The target is a TrkA-C domain-containing protein from Halobacteria.

Target sequence: MKVFETQLPGVGRRYQVSFPDGGTFTIVVHNDGSRKVFWRDDPDGDSEELFTAGERDAQKLAEIFEGVFFEPVADDLDDALSGARVKWVAIPDDSPVVGQTIGDVGIRTRTGISILAIERADQIIANPTPETQLLADDVIVVVGEDDAHQELDTLLSRS

Starting minibinder: RDREDILDLLDEVRDEALDAIEQLEESDDNAPVVWAGPFENADGEVFPYIAIVFYDEDNEVFYLILVLNGMEPVAFSPRRRQ

Structure prediction before any mutation:
């Protein structure tokens, strides 16, 4: 891929991108910040205007071309997840927290754990508030350090 | 097959996950971004999902965690810039 830059006095800048297979991609960045994009598939052919993009749209296109892709963390996802400090914890039927709110129990203050979500039956409560009650058979999605998780397990268990 | 569903879910939430990362990069508050919704697989079955985006300060890495219908969580990270 070769790139040629040309100043266009009074207009802006022109960038011509030549690909090995003969196609040419041309971007004219105008002084007002708009970008006109052209394609020519044959060196001897005419360029065809594809679209015009403003500065904001051009920034989004650049992010797409850079390609932020989500890849699995590791071949052993169980080990990686353990290092991520996020866990699914079921509330036992006989837990002392059953029927109390998150705020009444003081889970964050007492353990350092943050509750991200509650899975209750077939429903999910995302970002629960301190007024949200904890019920038997809830599965809470929690984040914290390893020692905080141990303290949470103790808090949820009967004494 | 369950792997195909989780990858299809990843494609469905990708833009929201990228927006969440941008939100965390621009904020002083590193609270995780969490959302939920229905996911319809290729067979037309609908399952609930949870998506979690957070920044691990110790490793300086963003994570996306996806959970589909009570399956074990699957963690992803964005590809690093070069």

All the structures and binding outcomes here are computed predictions, and none comes from an experiment.

## Mutant 1: L10F+R14Y

In the binder's first helix, Leu10 and Arg14 both rest against target Phe70, and Arg14 hydrogen-bonds to the backbone of target Val68. Does L10F+R14Y enhance predicted affinity over the starting design, our first baseline?

Prediction: No, it is diminished. The mutant cannot be placed reliably on the target. Two added rings may crowd the site, or the arginine's hydrogen bond may be missed.

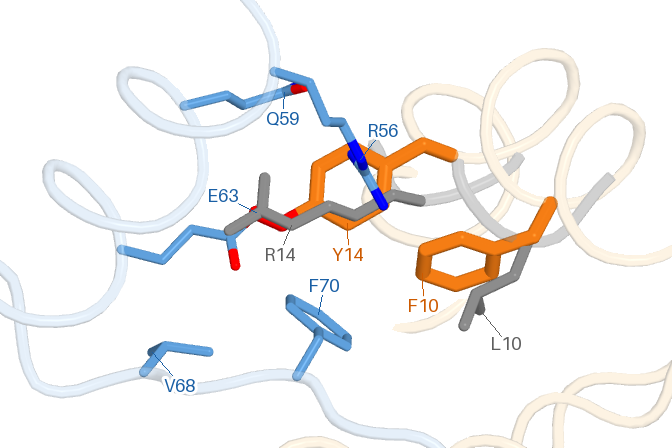
L10F+R14Y near target Gln59, Glu63, Val68 and Phe70, with old side chains gray, new ones orange and target residues blue. In every panel, a dashed line is a polar contact in that particular model; the text counts only contacts that most of the models share.

## Mutant 2: N69L+P78L

Binder Asn69, in a loop, has no steady target partner, while Pro78 in strand 4 touches target Phe70. Is N69L+P78L a gain or a loss for modelled binding?

Prediction: Seemingly a gain, and this becomes the baseline. Leu69 reaches target Glu119, Asp122 and Ile124, while Leu78 spans target Val68 and Phe70. Burying more surface probably helps, though this pair alone cannot show which leucine matters.

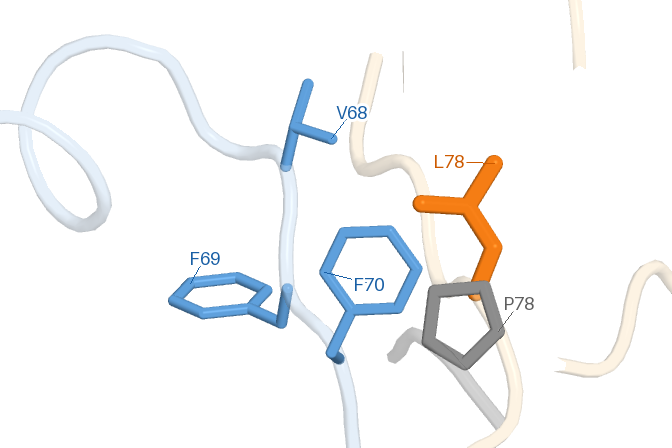
P78L beside target Val68, Phe69 and Phe70.

## Mutant 3: A17F

Ala17, in the binder's first helix, also meets target Phe70. Would A17F help or hurt the predicted interaction?

Prediction: It hurts badly. No convincing bound arrangement emerges, likely because a space suited to a methyl group cannot take a whole ring.

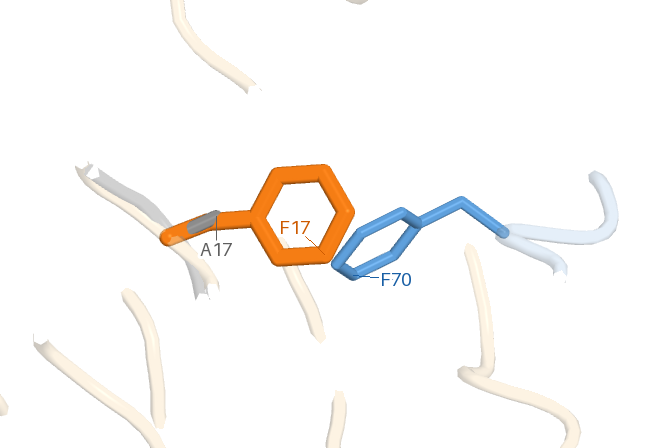
A17F laid onto the earlier design's pose, next to target Phe70.

## Mutant 4: L78Y

Binder Leu78 lies against target Val68 and Phe70. Does L78Y show higher computed affinity than the baseline?

Prediction: No, it is comparable, so leucine stays. Tyrosine keeps the same partners, suggesting room for a ring but little reward. Elsewhere, binder Arg14 loses its hydrogen bond to target Val68.

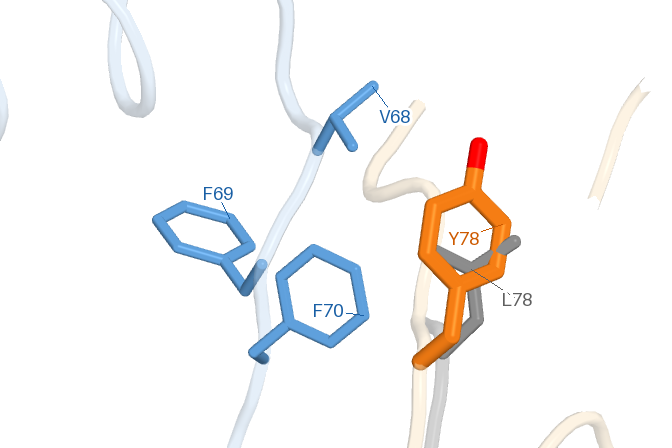
L78Y with target Val68, Phe69 and Phe70.

## Mutant 5: I65G

Ile65, in binder strand 3, leans on target Leu81. Should we expect a gain or a loss in binding from I65G?

Prediction: Seemingly a large loss, with no dependable model of the complex. Glycine removes the hydrophobic side chain and favors strands poorly, so both the contact and the binder's sheet may suffer.

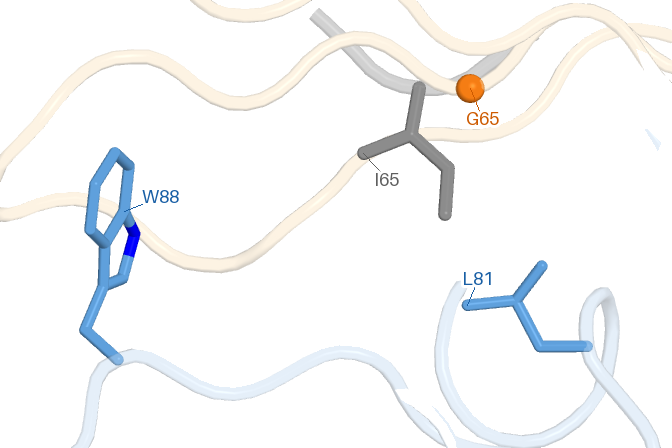
I65G near target Leu81 and Trp88.

## Mutant 6: F76M

Phe76, in binder strand 4, covers target Phe70, Glu71 and Pro72. Would F76M help or hurt the modelled interaction?

Prediction: It hurts, and the binder's placement becomes uncertain. Methionine is hydrophobic too, but its flexible chain is probably a poor substitute for a broad, flat ring.

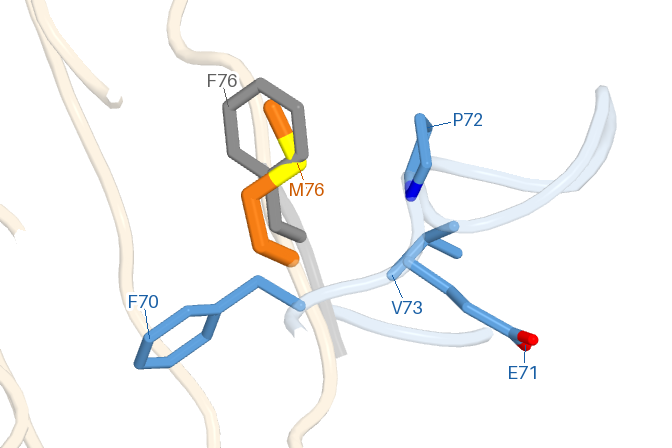
F76M alongside target Phe70, Glu71, Pro72 and Val73.

## Mutant 7: P73I

Pro73 sits in a binder loop against target Trp88. Does P73I enhance predicted affinity?

Prediction: No, it is greatly diminished, and no clear binding mode remains. Proline both restricts the backbone and stacks well on aromatic rings, so isoleucine may cost the loop its shape and its fit.

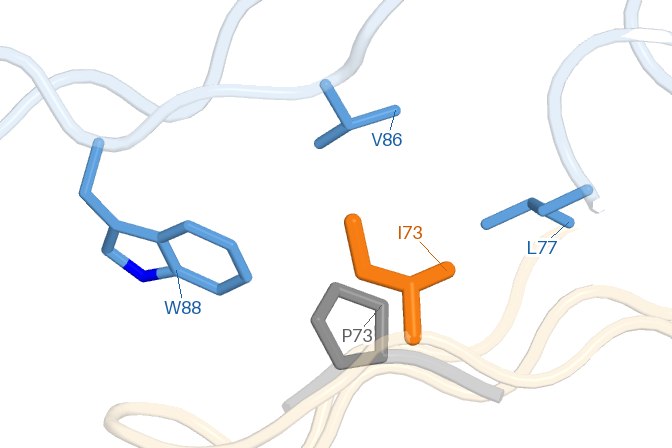
P73I near target Leu77, Val86 and Trp88.

## Mutant 8: I52Y

In the baseline, Ile52 of binder strand 2 only grazes target Trp88, Leu116 and Val141. Is I52Y a gain or a loss for computed binding?

Prediction: Seemingly a loss. The complex is too uncertain to assign new contacts, but tyrosine may be too bulky or too polar for this hydrophobic patch.

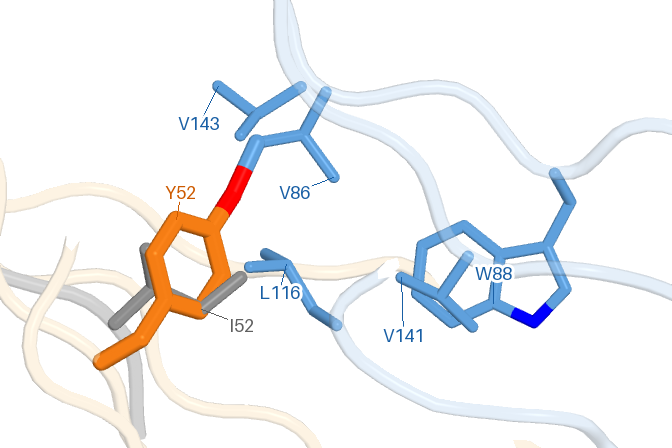
I52Y among target Val86, Trp88, Leu116, Val141 and Val143.

## Mutant 9: A36L+L78Y

Ala36, in binder strand 1, touches target Ile124, while binder Leu78 meets target Val68 and Phe70. Would A36L+L78Y help or hurt predicted binding?

Prediction: It hurts, leaving no trustworthy bound structure. Since L78Y alone makes little difference, A36L is the likelier cause, perhaps through crowding at target Ile124.

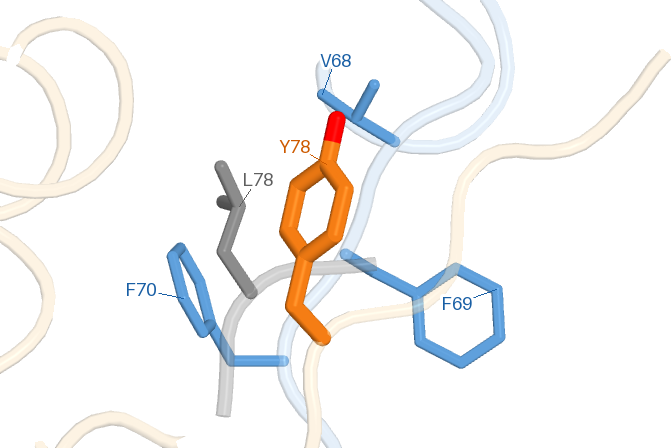
The L78Y mutation of this pair, with target Val68, Phe69 and Phe70.

## Mutant 10: S77V

Ser77, in binder strand 4, forms a backbone-to-backbone hydrogen bond with target Glu71. Does S77V raise modelled affinity?

Prediction: No, it is comparable, and serine stays. Valine keeps the bond and adds packing against Glu71, while binder Pro73 picks up target Leu77. The backbone probably does the main work here.

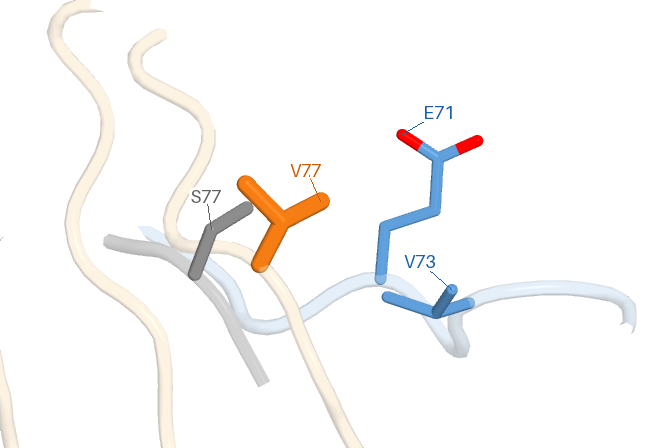
S77V beside target Glu71 and Val73.

## Mutant 11: I50L

Ile50, in binder strand 2, contacts target Ala117, Glu119 and Ile124. Is I50L a gain or a loss for predicted binding?

Prediction: Seemingly a large gain, and it joins the baseline. Leucine keeps target Ala117 and Ile124 but trades Glu119 for Val141. Binder Tyr63 also reaches target Ala80, and binder Leu69 reaches target Gln123. Leucine is the same size as isoleucine but branches farther from the backbone, which may seat it better on this nonpolar surface.

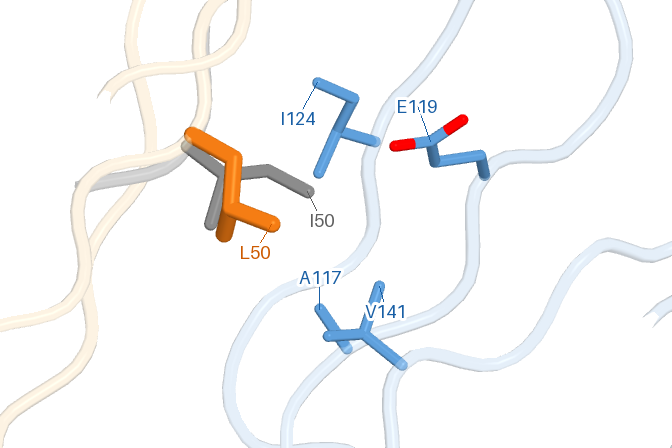
I50L among target Ala117, Glu119, Ile124 and Val141.

## Mutant 12: F54I

Farther along binder strand 2, Phe54 rests on target Ala84. Would F54I help or hurt the computed interaction?

Prediction: It helps, and is carried forward. Isoleucine keeps the same contact, and a salt bridge forms between binder Asp58 and target Arg85. A smaller side chain that favors strands may let this edge settle more comfortably.

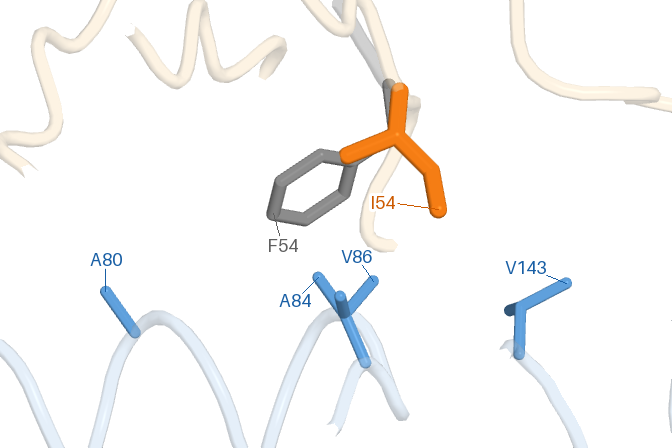
F54I near target Ala80, Ala84, Val86 and Val143.

## Mutant 13: V67R

Val67, in binder strand 3, touches target Trp88. Does V67R enhance predicted affinity over the baseline?

Prediction: No, it is comparable, so valine stays. Arginine retains Trp88 and adds a salt bridge to target Glu119. Losses elsewhere may offset this: binder Arg14 no longer pairs with target Glu66, and binder Leu69 leaves target Gln123 and Ile124.

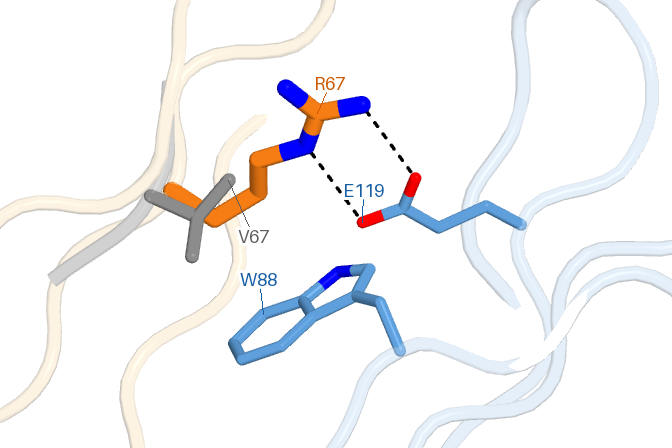
V67R with target Trp88 and Glu119.

## Mutant 14: L78P

Binder Leu78 contacts target Val68 and Phe70, and L78P restores the starting residue. Is that a gain or a loss for modelled binding?

Prediction: Seemingly neither, and the baseline keeps leucine. Proline holds on to Phe70 and gives up Val68 at little apparent cost. This suggests that N69L supplies most of the gain in mutant 2, although the baseline has changed since then.

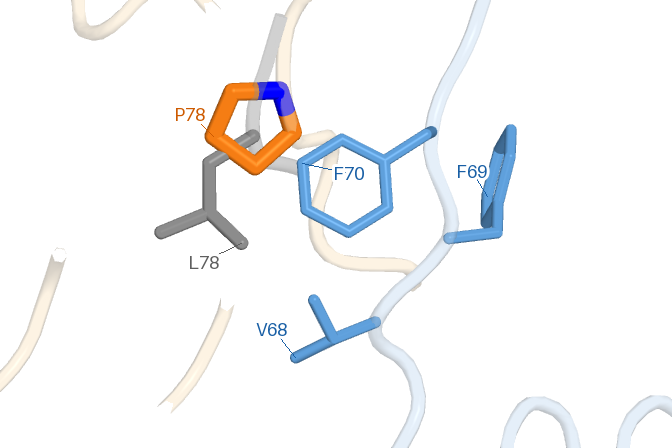
L78P beside target Val68, Phe69 and Phe70.

## Mutant 15: I52L+L69V

Binder Ile52 now sits against target Leu116, while binder Leu69 touches target Glu119, Asp122, Gln123 and Ile124. Would I52L+L69V help or hurt the predicted interaction?

Prediction: It hurts. Leu52 merely brushes target Val86, Trp88 and Leu116, and Val69 keeps only target Ile124. Binder Asp58 also loses its salt bridge to target Arg85, though binder Glu4 gains one to target Arg56. Looser packing is a plausible cause, and either mutation could be responsible.

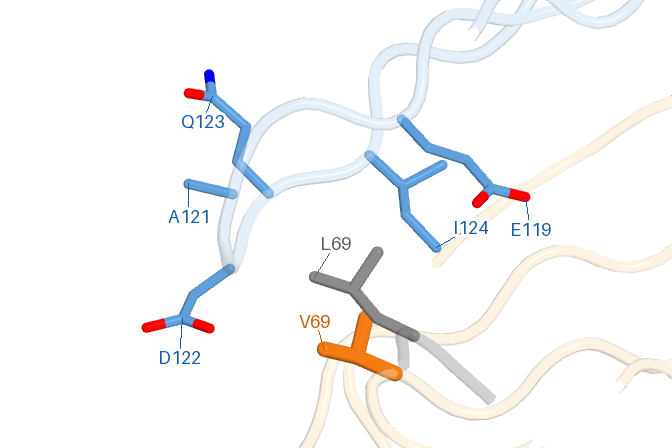
L69V near target Glu119, Asp122, Gln123 and Ile124.

## Mutant 16: V34Q

Val34, in binder strand 1, contacts target Leu116, and its backbone hydrogen-bonds to target Asn127. Does V34Q enhance computed affinity?

Prediction: No, it is sharply diminished. Glutamine still touches Leu116 and hydrogen-bonds to Asn127, while binder Leu69 loses target Gln123. These modest changes do not explain so large a drop, though burying a polar amide against leucine may be costly.

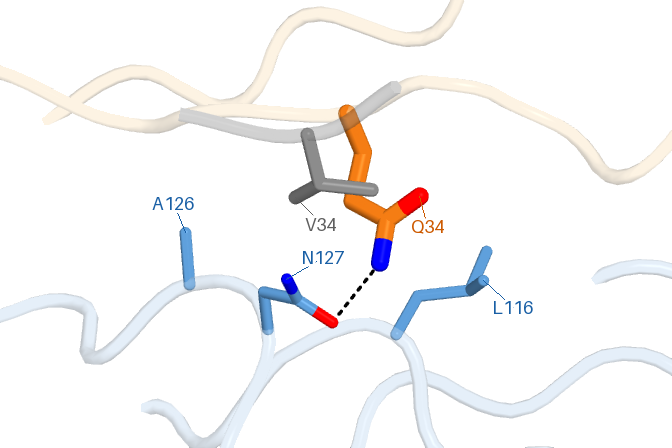
V34Q with target Leu116, Ala126 and Asn127.

## Mutant 17: V67K

Binder Val67 still lies against target Trp88. Is V67K a gain or a loss for predicted binding?

Prediction: Seemingly a wash, so the baseline stands. Like arginine, lysine keeps Trp88 and forms a salt bridge with target Glu119. The benefit may be cancelled as binder Arg14 loses its bridge to target Glu66 and binder Arg79 its backbone hydrogen bond to target Phe69.

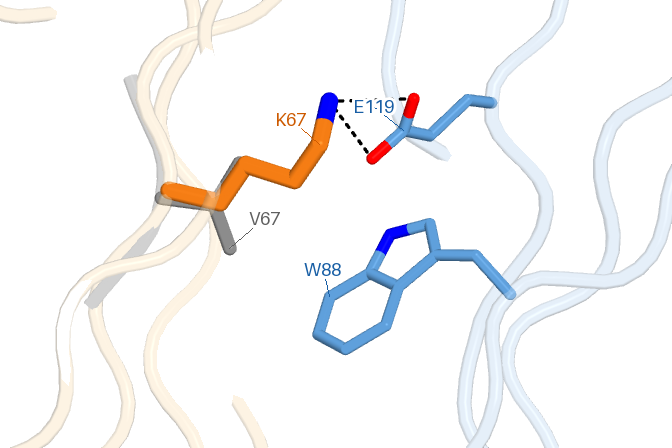
V67K with target Trp88 and Glu119.

## What the predictions favor

The best design overall carries I50L+F54I+N69L+P78L and is predicted to bind far better than the start, with a confidently modelled interface.

Final sequence: RDREDILDLLDEVRDEALDAIEQLEESDDNAPVVWAGPFENADGEVFPYLAIVIYDEDNEVFYLILVLLGMEPVAFSLRRRQ

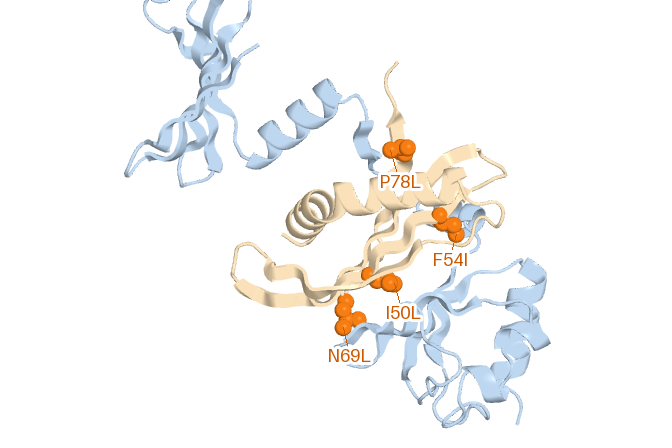
The whole final complex, with the target pale blue, the binder pale orange and side chains that differ from the start as orange spheres.

The predictions favor a binder that surrounds target Phe70, here with helix residues Leu10, Arg14, Ala17, Leu18 and Ile21 and sheet residues Leu64, Phe76 and Leu78. Binder position 17 does better small and 76 aromatic, while 78 accepts leucine, proline or tyrosine. Alongside, binder Ala75, Ser77 and Arg79 pair through their backbones with target Val73, Glu71 and Phe69.

On the target's sheet and neighboring helix, the models prefer well-fitted aliphatic side chains. In the binder, that means leucines at 50 and probably 69 around target Ile124, valine at 34 and isoleucine at 52 by target Leu116, and isoleucines at 54 and 65 against target Ala84 and Leu81. They also favor proline at binder position 73, against target Trp88, and probably alanine at 36.

The binder changes to avoid, by these predictions, are added bulk at 17, 52 and probably 36, rings at both 10 and 14, glutamine at 34, glycine at 65, isoleucine at 73 and methionine at 76. A positive charge at 67 reaches target Glu119 for no net predicted gain, so hydrophobic fit appears to be the better investment.